Researcher: The target is CheW from Marinilabiliaceae, a coupling protein in bacterial chemotaxis. Where does our nanobody sit on it?
Target sequence: MSNNDANKINSYLSFRLGEEIFALHVSKVHKILEVTNITEVPRSPDYMKGVINLRGNVLPVVDARVKFGMSPIEKTKSTSILVTEINVGGEDVMVGLMVDGVHSVLKLESEDLLPPPNIGNRYRSEFISNMARVKDKFFIVLNIDAVFSSEDQVSIKELSMVKEHVINENATVETDPASMK
Starting nanobody: QVQLVESGGGPVEAGGSLRLSCAASGRTSSIYSMAWFRQAPGKEREFLSVLYFRLDYTSIADSVKGRFTMSRDPAKITVYLQMNGLKPEDTAVYYCAAAREPFGGGPDDPDSYDDWGQGTQVTVSS

Structure prediction before any mutation:
Amino acid sequence: MSNNDANKINSYLSFRLGEEIFALHVSKVHKILEVTNITEVPRSPDYMKGVINLRGNVLPVVDARVKFGMSPIEKTKSTSILVTEINVGGEDVMVGLMVDGVHSVLKLESEDLLPPPNIGNRYRSEFISNMARVKDKFFIVLNIDAVFSSEDQVSIKELSMVKEHVINENATVETDPASMK
Amino acid sequence: QVQLVESGGGPVEAGGSLRLSCAASGRTSSIYSMAWFRQAPGKEREFLSVLYFRLDYTSIADSVKGRFTMSRDPAKITVYLQMNGLKPEDTAVYYCAAAREPFGGGPDDPDSYDDWGQGTQVTVSS
């Protein structure tokens, strides 16, 4: 009788990239953050916005528009970061997905789900689990584990483990010899 | 069974501020989201805001965006509605509601919510 029913099968977080509405299974979303200062990482892929400090841990942040082949997100008051989890080699790793805005959590039933689009799709169909229709609105349902390639996943995991970079940015005002303790 | 008790309403002058509270008791571990609605005389209930506890995320209706902010107590199932820049048209009974699961119609549909408080009156004088 666990507390998990709404969480596992039917619940999706809807969000926006440009004018299109996407949805992601809510079990893959740990929390939602407002956009804050993001530390750029040199020599990173175009979609990598950088990293942020999330309670002492490094969270890599990806521009979802760029990852999908769209123009970079222009920050607004609606801009948000979805703290998502992806599986890398059997280990769960957190990645921030920057989006244009977050809407709500919806319950989707099997009759709401439609096959993903097939022909002429500029978005890679491997990123898309389904389309969904609720009332008069259409949603693109994402498979978050398919959005990131093997190389992406390795890079994200490596960045999430490097704590000294985040401390260094915030300590530029403090002392020059950080290694002296 | 969840019981919701609103507080913090009352008279206030235009331009003023109020902070409403809604304390939940009973089977609070089953609560997925809590929301604020209001109902002015002769009007339908109007959605104002929803908070999703697990996601730690709030959404504010466009009509009050920038003036109203929803938040929660970190230790309890209690939510707040901070109302700034109050206007006479904000005069209404303010209701707290709780849902045990998401609903396909979305957070602005009153039928999405399983439990409701009794309401607290807010009266904004000019």
């Amino acid at each position: 009788m666990s507390n998990n029913d709404a969480n596992k099968i039917n619940s999706y977080l809807s969000f926006r990239l440009g004018e299109e509405i996407f949805a992601l299974h809510v079990s893959k979303v740990h929390k939602i953050l407002e956009v804050t200062n993001i530390t750029e990482v040199p020599r990173s892929p175009d979609y990598m916005k950088g990293v942020i400090n999330l309670r002492g841990n490094v969270l890599p942040v990806v521009d979802a528009r760029v990852k999908f082949g769209m123009s970079p997100i222009e920050k607004t008051k609606s801009t948000s970061i979805l703290v998502t989890e992806i599986n890398v080699g059997g280990e769960d790793v957190m990645v921030g997905l920057m989006v244009d805005g977050v809407h709500s959590v919806l319950k989707l039933e099997s009759e709401d789900l439609l096959p993903p689009p097939n022909i002429g799709n500029r978005y890679r169909s491997e990123f898309i689990s389904n389309m969904a229709r609720v009332k008069d609105k259409f949603f693109i349902v994402l498979n978050i584990d398919a959005v990131f390639s093997s190389e992406d996943q390795v890079s994200i995991k490596e960045l999430s483990m490097v704590k000294e970079h985040v401390i260094n940015e915030n300590a530029t005002v403090e002392t020059d010899p950080a290694s002296m303790k | 069974q969840v019981q919701l008790v609103e507080s913090g309403g009352g008279p206030v002058e235009a331009g003023g501020s109020l902070r409403l509270s809604c304390a939940a008791s009973g089977r609070t571990s089953s609560i997925y989201s809590m929301a604020w609605f209001r109902q002015a005389p002769g009007k339908e209930r109007e959605f104002l805001s929803v908070l999703y506890f697990r996601l730690d995320y709030t959404s504010i209706a466009d009509s009050v965006k920038g003036r109203f902010t929803m938040s929660r107590d970190p230790a309890k199932i209690t939510v707040y509605l901070q109302m700034n820049g109050l206007k006479p048209e904000d005069t209404a009974v303010y209701y707290c509601a709780a849902a045990r699961e998401p609903f396909g119609g979305g957070p602005d549909d009153p039928d999405s919510y399983d439990d409701w408080g009794q309401g607290t009156q807010v009266t904004v004088s000019s």

Modeller: Mainly on beta strands, with both chains numbered sequentially rather than by an antibody scheme. CDR2 covers target Val26, Val29, Ile32 and Val102 and reaches Ser104 and Val105. CDR1 also meets Val105, while CDR3 runs along target Ser104 to Lys107. Every structure and outcome here is a model's prediction, untested by experiment.

Researcher: What does G104F in CDR3 do?

Modeller: It is predicted to be damaging, so the starting design remains the baseline, our best so far. Binder Gly104 only grazes the target, whereas phenylalanine rests against target Lys107 and Glu109. Added contact doesn't explain the loss, though this particular loop may accommodate the ring poorly.

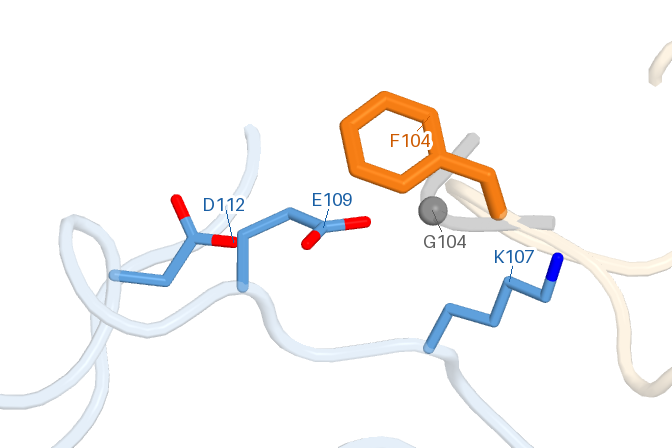
G104F beside target Lys107, Glu109 and Asp112, with the old side chain gray, the new one orange and target residues blue. Dashes in these pictures mark polar contacts in a single prediction; the text goes by what most predictions agree on, which may be fewer bonds.

Researcher: And P102L, in the same loop?

Modeller: That is predicted to be severely damaging. Binder Pro102 lies against target Val105, but with leucine the nanobody has no reliable placement. Proline's compact ring may both fit the spot and stiffen the loop.

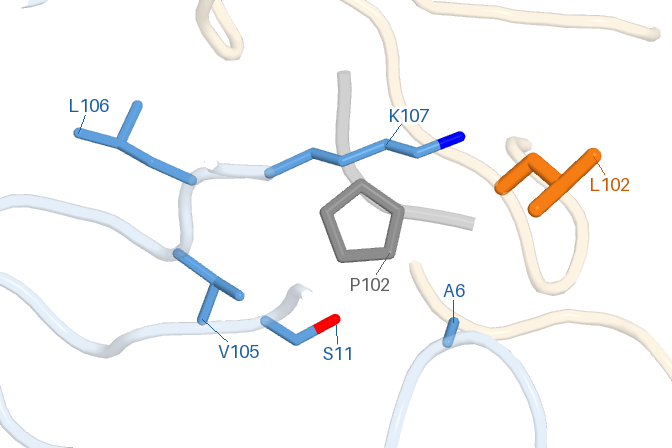
P102L, overlaid on the earlier pose, near target Ser11 and Val105.

Researcher: How about P102T?

Modeller: Threonine is predicted to be damaging too, though less so. It keeps the contact with target Val105 and adds packing and a hydrogen bond to target Ser11. These apparently cannot make up for losing proline's backbone constraint.

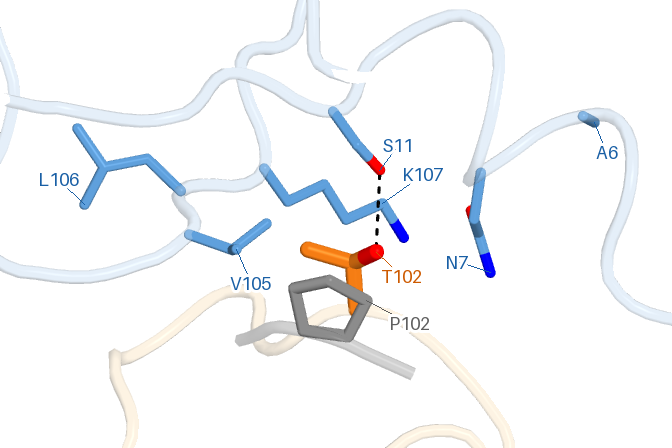
P102T near target Ser11 and Val105.

Researcher: What happens with F103A?

Modeller: The mutation is predicted to be advantageous and enters the baseline. Binder Phe103 only skims target Leu106 and Lys107, while Ala103 makes a backbone-to-backbone hydrogen bond with Lys107. Removing the ring probably lets the main chains approach.

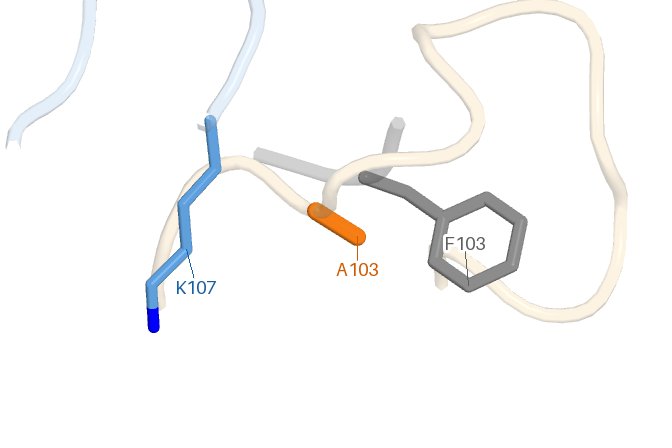
F103A beside target Lys107.

Researcher: What about Y32F in CDR1 together with G104F?

Modeller: Together they are predicted to be advantageous, and both carry forward. Either ring at binder position 32 contacts target Val105, and binder Phe104 again replaces a glancing contact with packing on target Lys107 and Glu109. Its neighbour is now alanine, which may give it room, but this variant alone cannot apportion credit.

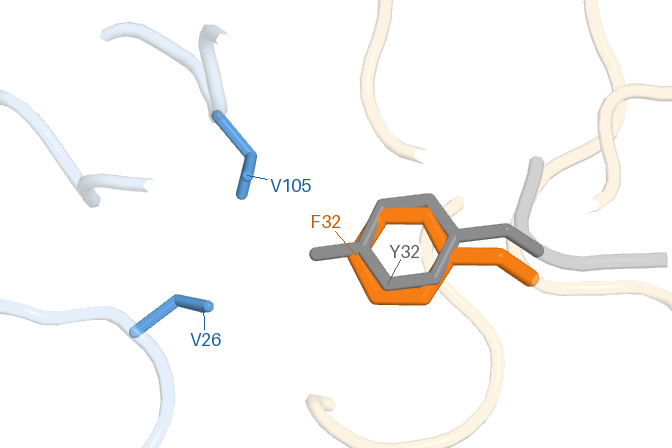
Y32F near target Val26 and Val105.

Researcher: How does G105N in CDR3 fare?

Modeller: It is predicted to be damaging. Binder Gly105 brushes target Leu106, Lys107, Val134 and Lys135. Asparagine bonds to Lys135 through its own backbone, so its polar side chain may contribute too little to repay the lost flexibility.

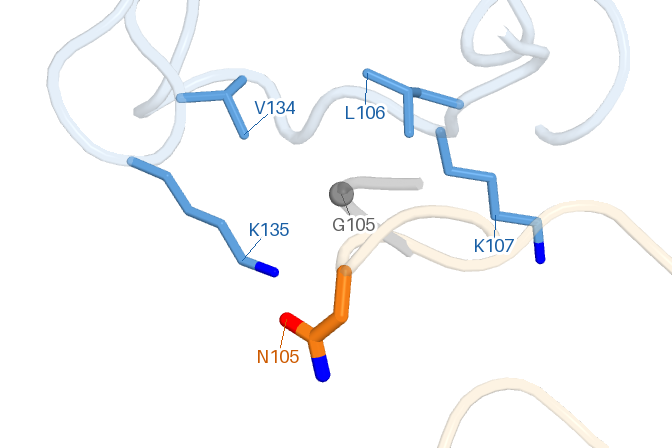
G105N near target Lys107, Val134 and Lys135.

Researcher: And G105Y?

Modeller: Tyrosine is predicted to be advantageous, giving a new baseline. Where glycine hardly engaged, binder Tyr105 pairs its backbone with target Lys107, lies against target Leu108 and Asp112, and hydrogen bonds to Asp112. A long side chain with a polar tip seems to suit this partly greasy, partly acidic patch.

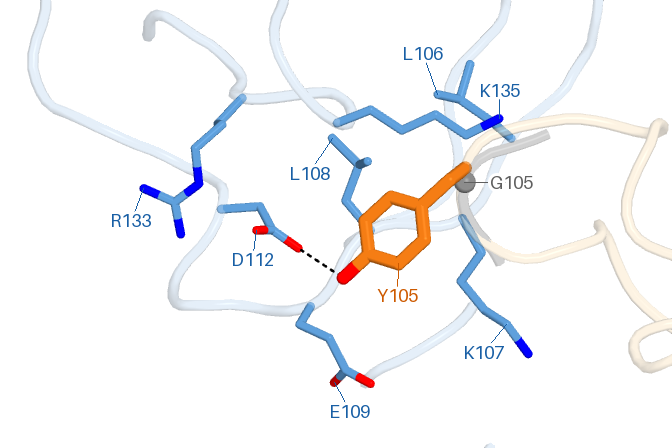
G105Y near target Lys107, Leu108 and Asp112.

Researcher: What if CDR1 reverts, with F32Y?

Modeller: The reversal is predicted to be tolerated, with essentially no change, and binder Phe32 stays. Both rings cover target Val105, so the hydroxyl appears unimportant. That points to G104F as the useful half of the earlier pair, presumably helped by binder Ala103.

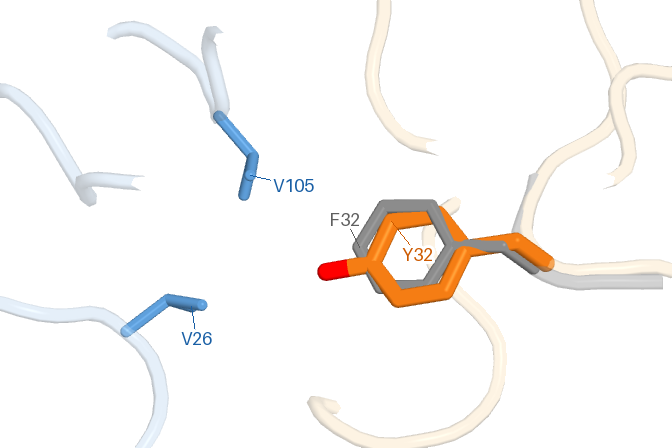
F32Y near target Val26 and Val105.

Researcher: What does Y52Q do in CDR2?

Modeller: Glutamine is predicted to be highly damaging. Binder Tyr52 sits against target Ser104 and Val105 and hydrogen bonds to the Val105 backbone, whereas the variant cannot be placed with confidence. Glutamine can form hydrogen bonds too, but probably cannot replace the ring's broad surface and reach.

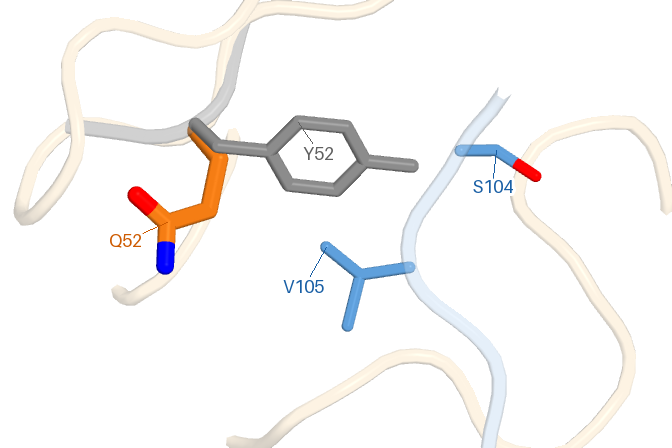
Y52Q, overlaid on the earlier pose, beside target Ser104 and Val105.

Researcher: And L55Q, further along that loop?

Modeller: This is also predicted to be severely damaging. Binder Leu55 nestles against target Val29 and Ile32, pairing its backbone with Ile32. With glutamine, no dependable pose emerges, likely because a polar amide suits those hydrophobic neighbours poorly.

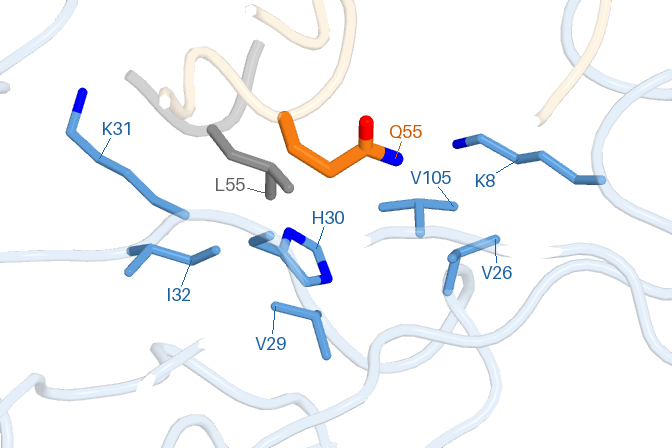
L55Q near target Val26, Val29 and Ile32.

Researcher: How does Y105K compare with the baseline?

Modeller: Lysine is predicted to be tolerated, about level with tyrosine, which stays. It keeps the backbone pairing with target Lys107, turns the hydrogen bond to target Asp112 into a salt bridge, and bonds through its backbone to target Lys135. Neither it nor binder Phe104 now covers target Leu108, so gains and losses may cancel.

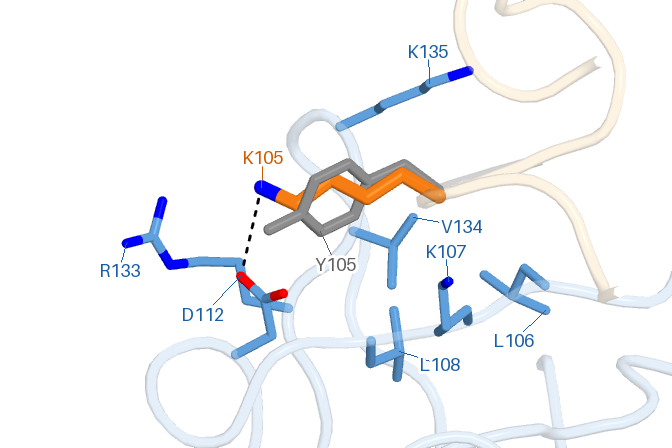
Y105K near target Lys107, Asp112 and Lys135.

Researcher: And Y105I?

Modeller: That substitution is predicted to be very damaging. Tyrosine's contacts give way to a backbone hydrogen bond to target Lys135. The pose shifts, and binder Phe104 moves from target Lys107 and Glu109 to Asp112 and Val134. Isoleucine cannot hydrogen bond to Asp112 with its side chain, and its branching may hinder backbone pairing.

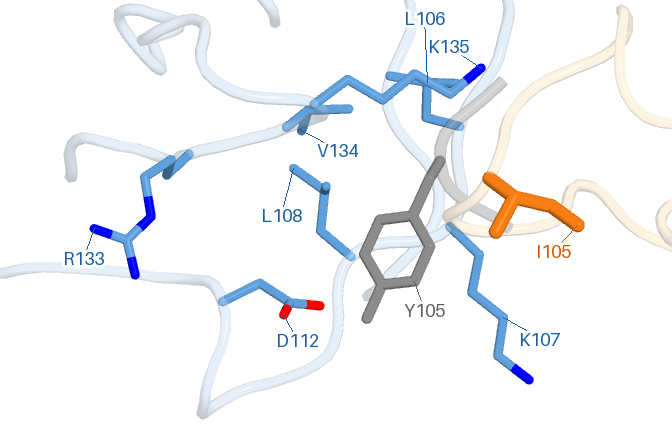
Y105I near target Lys107, Leu108, Asp112 and Lys135.

Researcher: What about restoring phenylalanine with A103F?

Modeller: In this loop it is predicted to be strongly damaging. Alanine's backbone bond to target Lys107 dwindles to a faint contact and the nanobody shifts. Binder Tyr105 also loses its backbone bond to Lys107, its packing on target Leu108 and its hydrogen bond to Asp112. Bulk here apparently displaces the neighbours too.

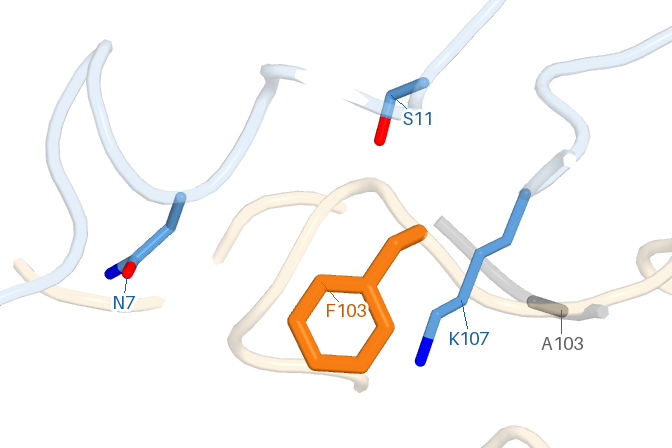
A103F, with the old binder overlaid on the new pose, near target Asn7, Ser11 and Lys107.

Researcher: What comes of Y57L in CDR2 with E101T in CDR3?

Modeller: The pair is predicted to be severely damaging. Binder Leu57 still contacts target Ile32 and Val102 but lacks tyrosine's hydrogen bond to the Val102 backbone. Binder Thr101 merely rests on target Asn7, where glutamate hydrogen bonded to it and formed a salt bridge with target Lys107. Binder Leu55 also loses its backbone pairing, while Tyr105 gains contact with target Val134. The lost polar bonds probably matter, but neither mutation can be singled out.

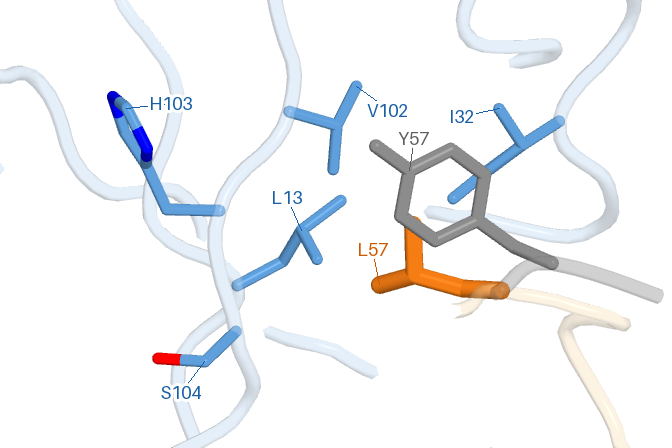
Y57L near target Ile32 and Val102.

Researcher: And L55D with Y57F?

Modeller: That combination is predicted to be highly damaging, and the complex has no trustworthy pose. Aspartate would put a charge where binder Leu55 meets target Val29 and Ile32, and phenylalanine lacks the hydroxyl for bonding to the target Val102 backbone. Either or both could be responsible.

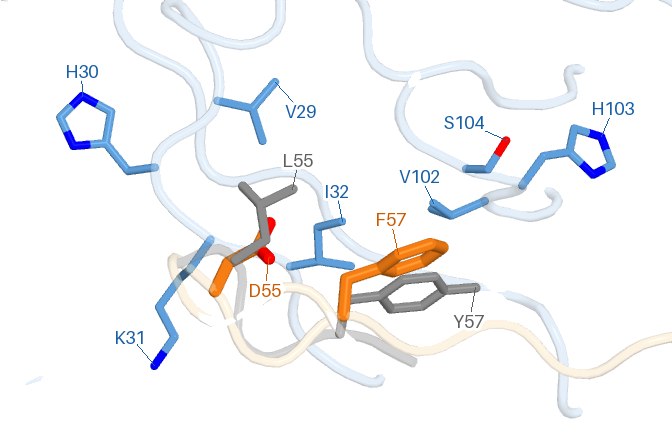
L55D and Y57F, overlaid on the earlier pose, near target Val29, Ile32 and Val102.

Researcher: What does L55I do?

Modeller: Despite the similar chemistry, it is predicted to be severely damaging. Isoleucine contacts target Val26 and Val29 but loses leucine's packing and backbone bond with Ile32. As the pose shifts, binder Phe104 and Tyr105 leave target Leu108, and Tyr105 unpairs from target Lys107. New contacts from CDR3 to Lys107 and Lys135 evidently don't compensate. Shape seems to matter here as well as hydrophobicity.

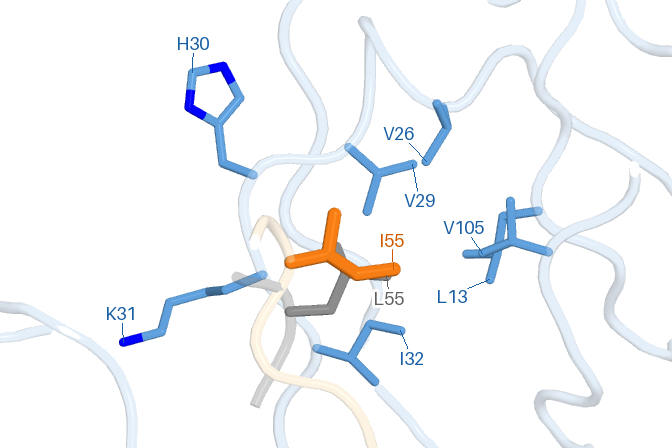
L55I near target Val26, Val29 and Ile32.

Researcher: How about A103Y?

Modeller: Tyrosine there is predicted to be very damaging. Binder Ala103 pairs its backbone with target Lys107, whereas the variant has no credible placement. As with phenylalanine, a large ring probably obstructs that close approach.

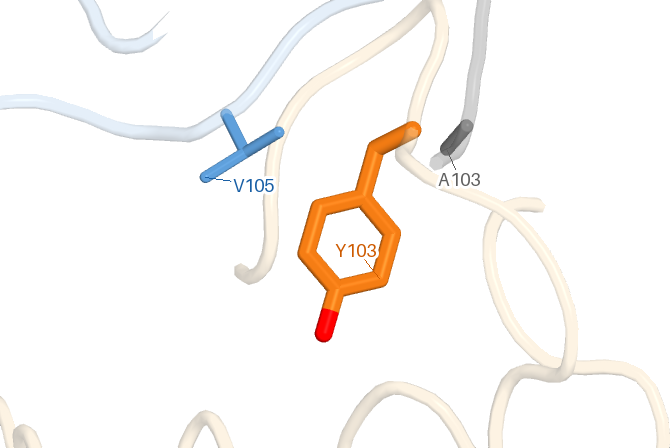
A103Y with target Val105.

Researcher: And D108E in CDR3?

Modeller: It is predicted to be tolerated, with no real difference, and the baseline keeps aspartate. Binder Asp108 forms a salt bridge with target Lys135, while glutamate makes no lasting contact. That bridge therefore seems to contribute little.

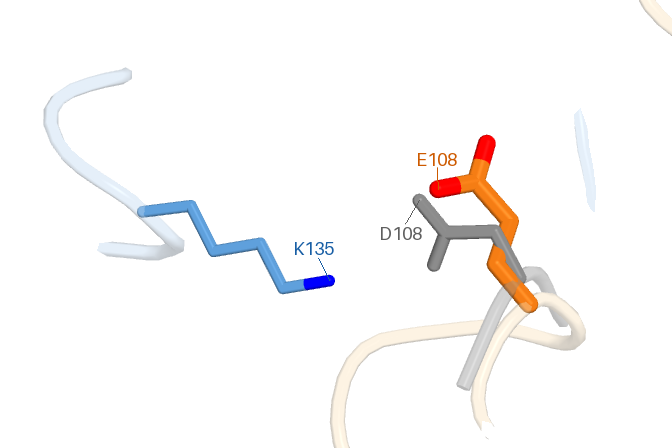
D108E near target Lys135.

Researcher: Which design comes out best overall?

Modeller: The one carrying Y32F, F103A, G104F and G105Y. It is predicted to be far better than the start, and its interface is modelled with confidence.
Final nanobody: QVQLVESGGGPVEAGGSLRLSCAASGRTSSIFSMAWFRQAPGKEREFLSVLYFRLDYTSIADSVKGRFTMSRDPAKITVYLQMNGLKPEDTAVYYCAAAREPAFYGPDDPDSYDDWGQGTQVTVSS

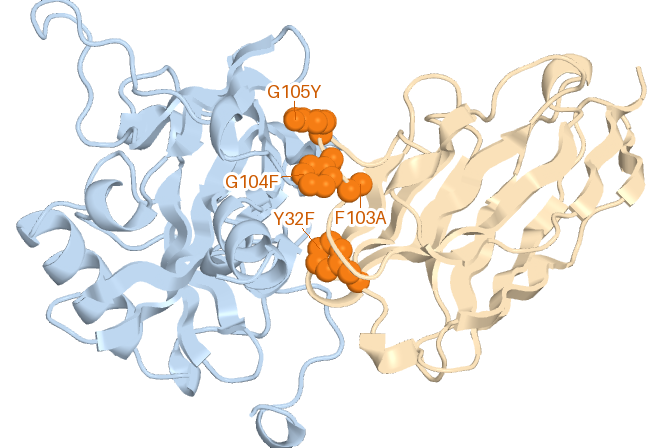
The final complex, with the target pale blue, the binder pale orange and side chains that differ from the start as orange spheres.

Researcher: So what does this target want from a binder?

Modeller: The predictions favor hydrogen bonds to its exposed backbone, supported by well-fitted packing. In the binder's CDR2, that means Tyr52 over target Ser104 and Val105, and leucine specifically at position 55 against target Val29 and Ile32. Binder Tyr57 and Glu101 look worth keeping, though they were only changed in pairs.

In the binder's CDR3, they favor proline at 102, a small residue at 103 for backbone pairing with target Lys107, and phenylalanine at 104 once 103 is small. Position 105 needs a long side chain that can bond to target Asp112, such as tyrosine or lysine. Binder position 32 accepts either phenylalanine or tyrosine, and 108 either acidic residue. The predictions argue against glutamine at binder 52 or 55, isoleucine at 55 or 105, asparagine at 105, and aromatic rings at 103.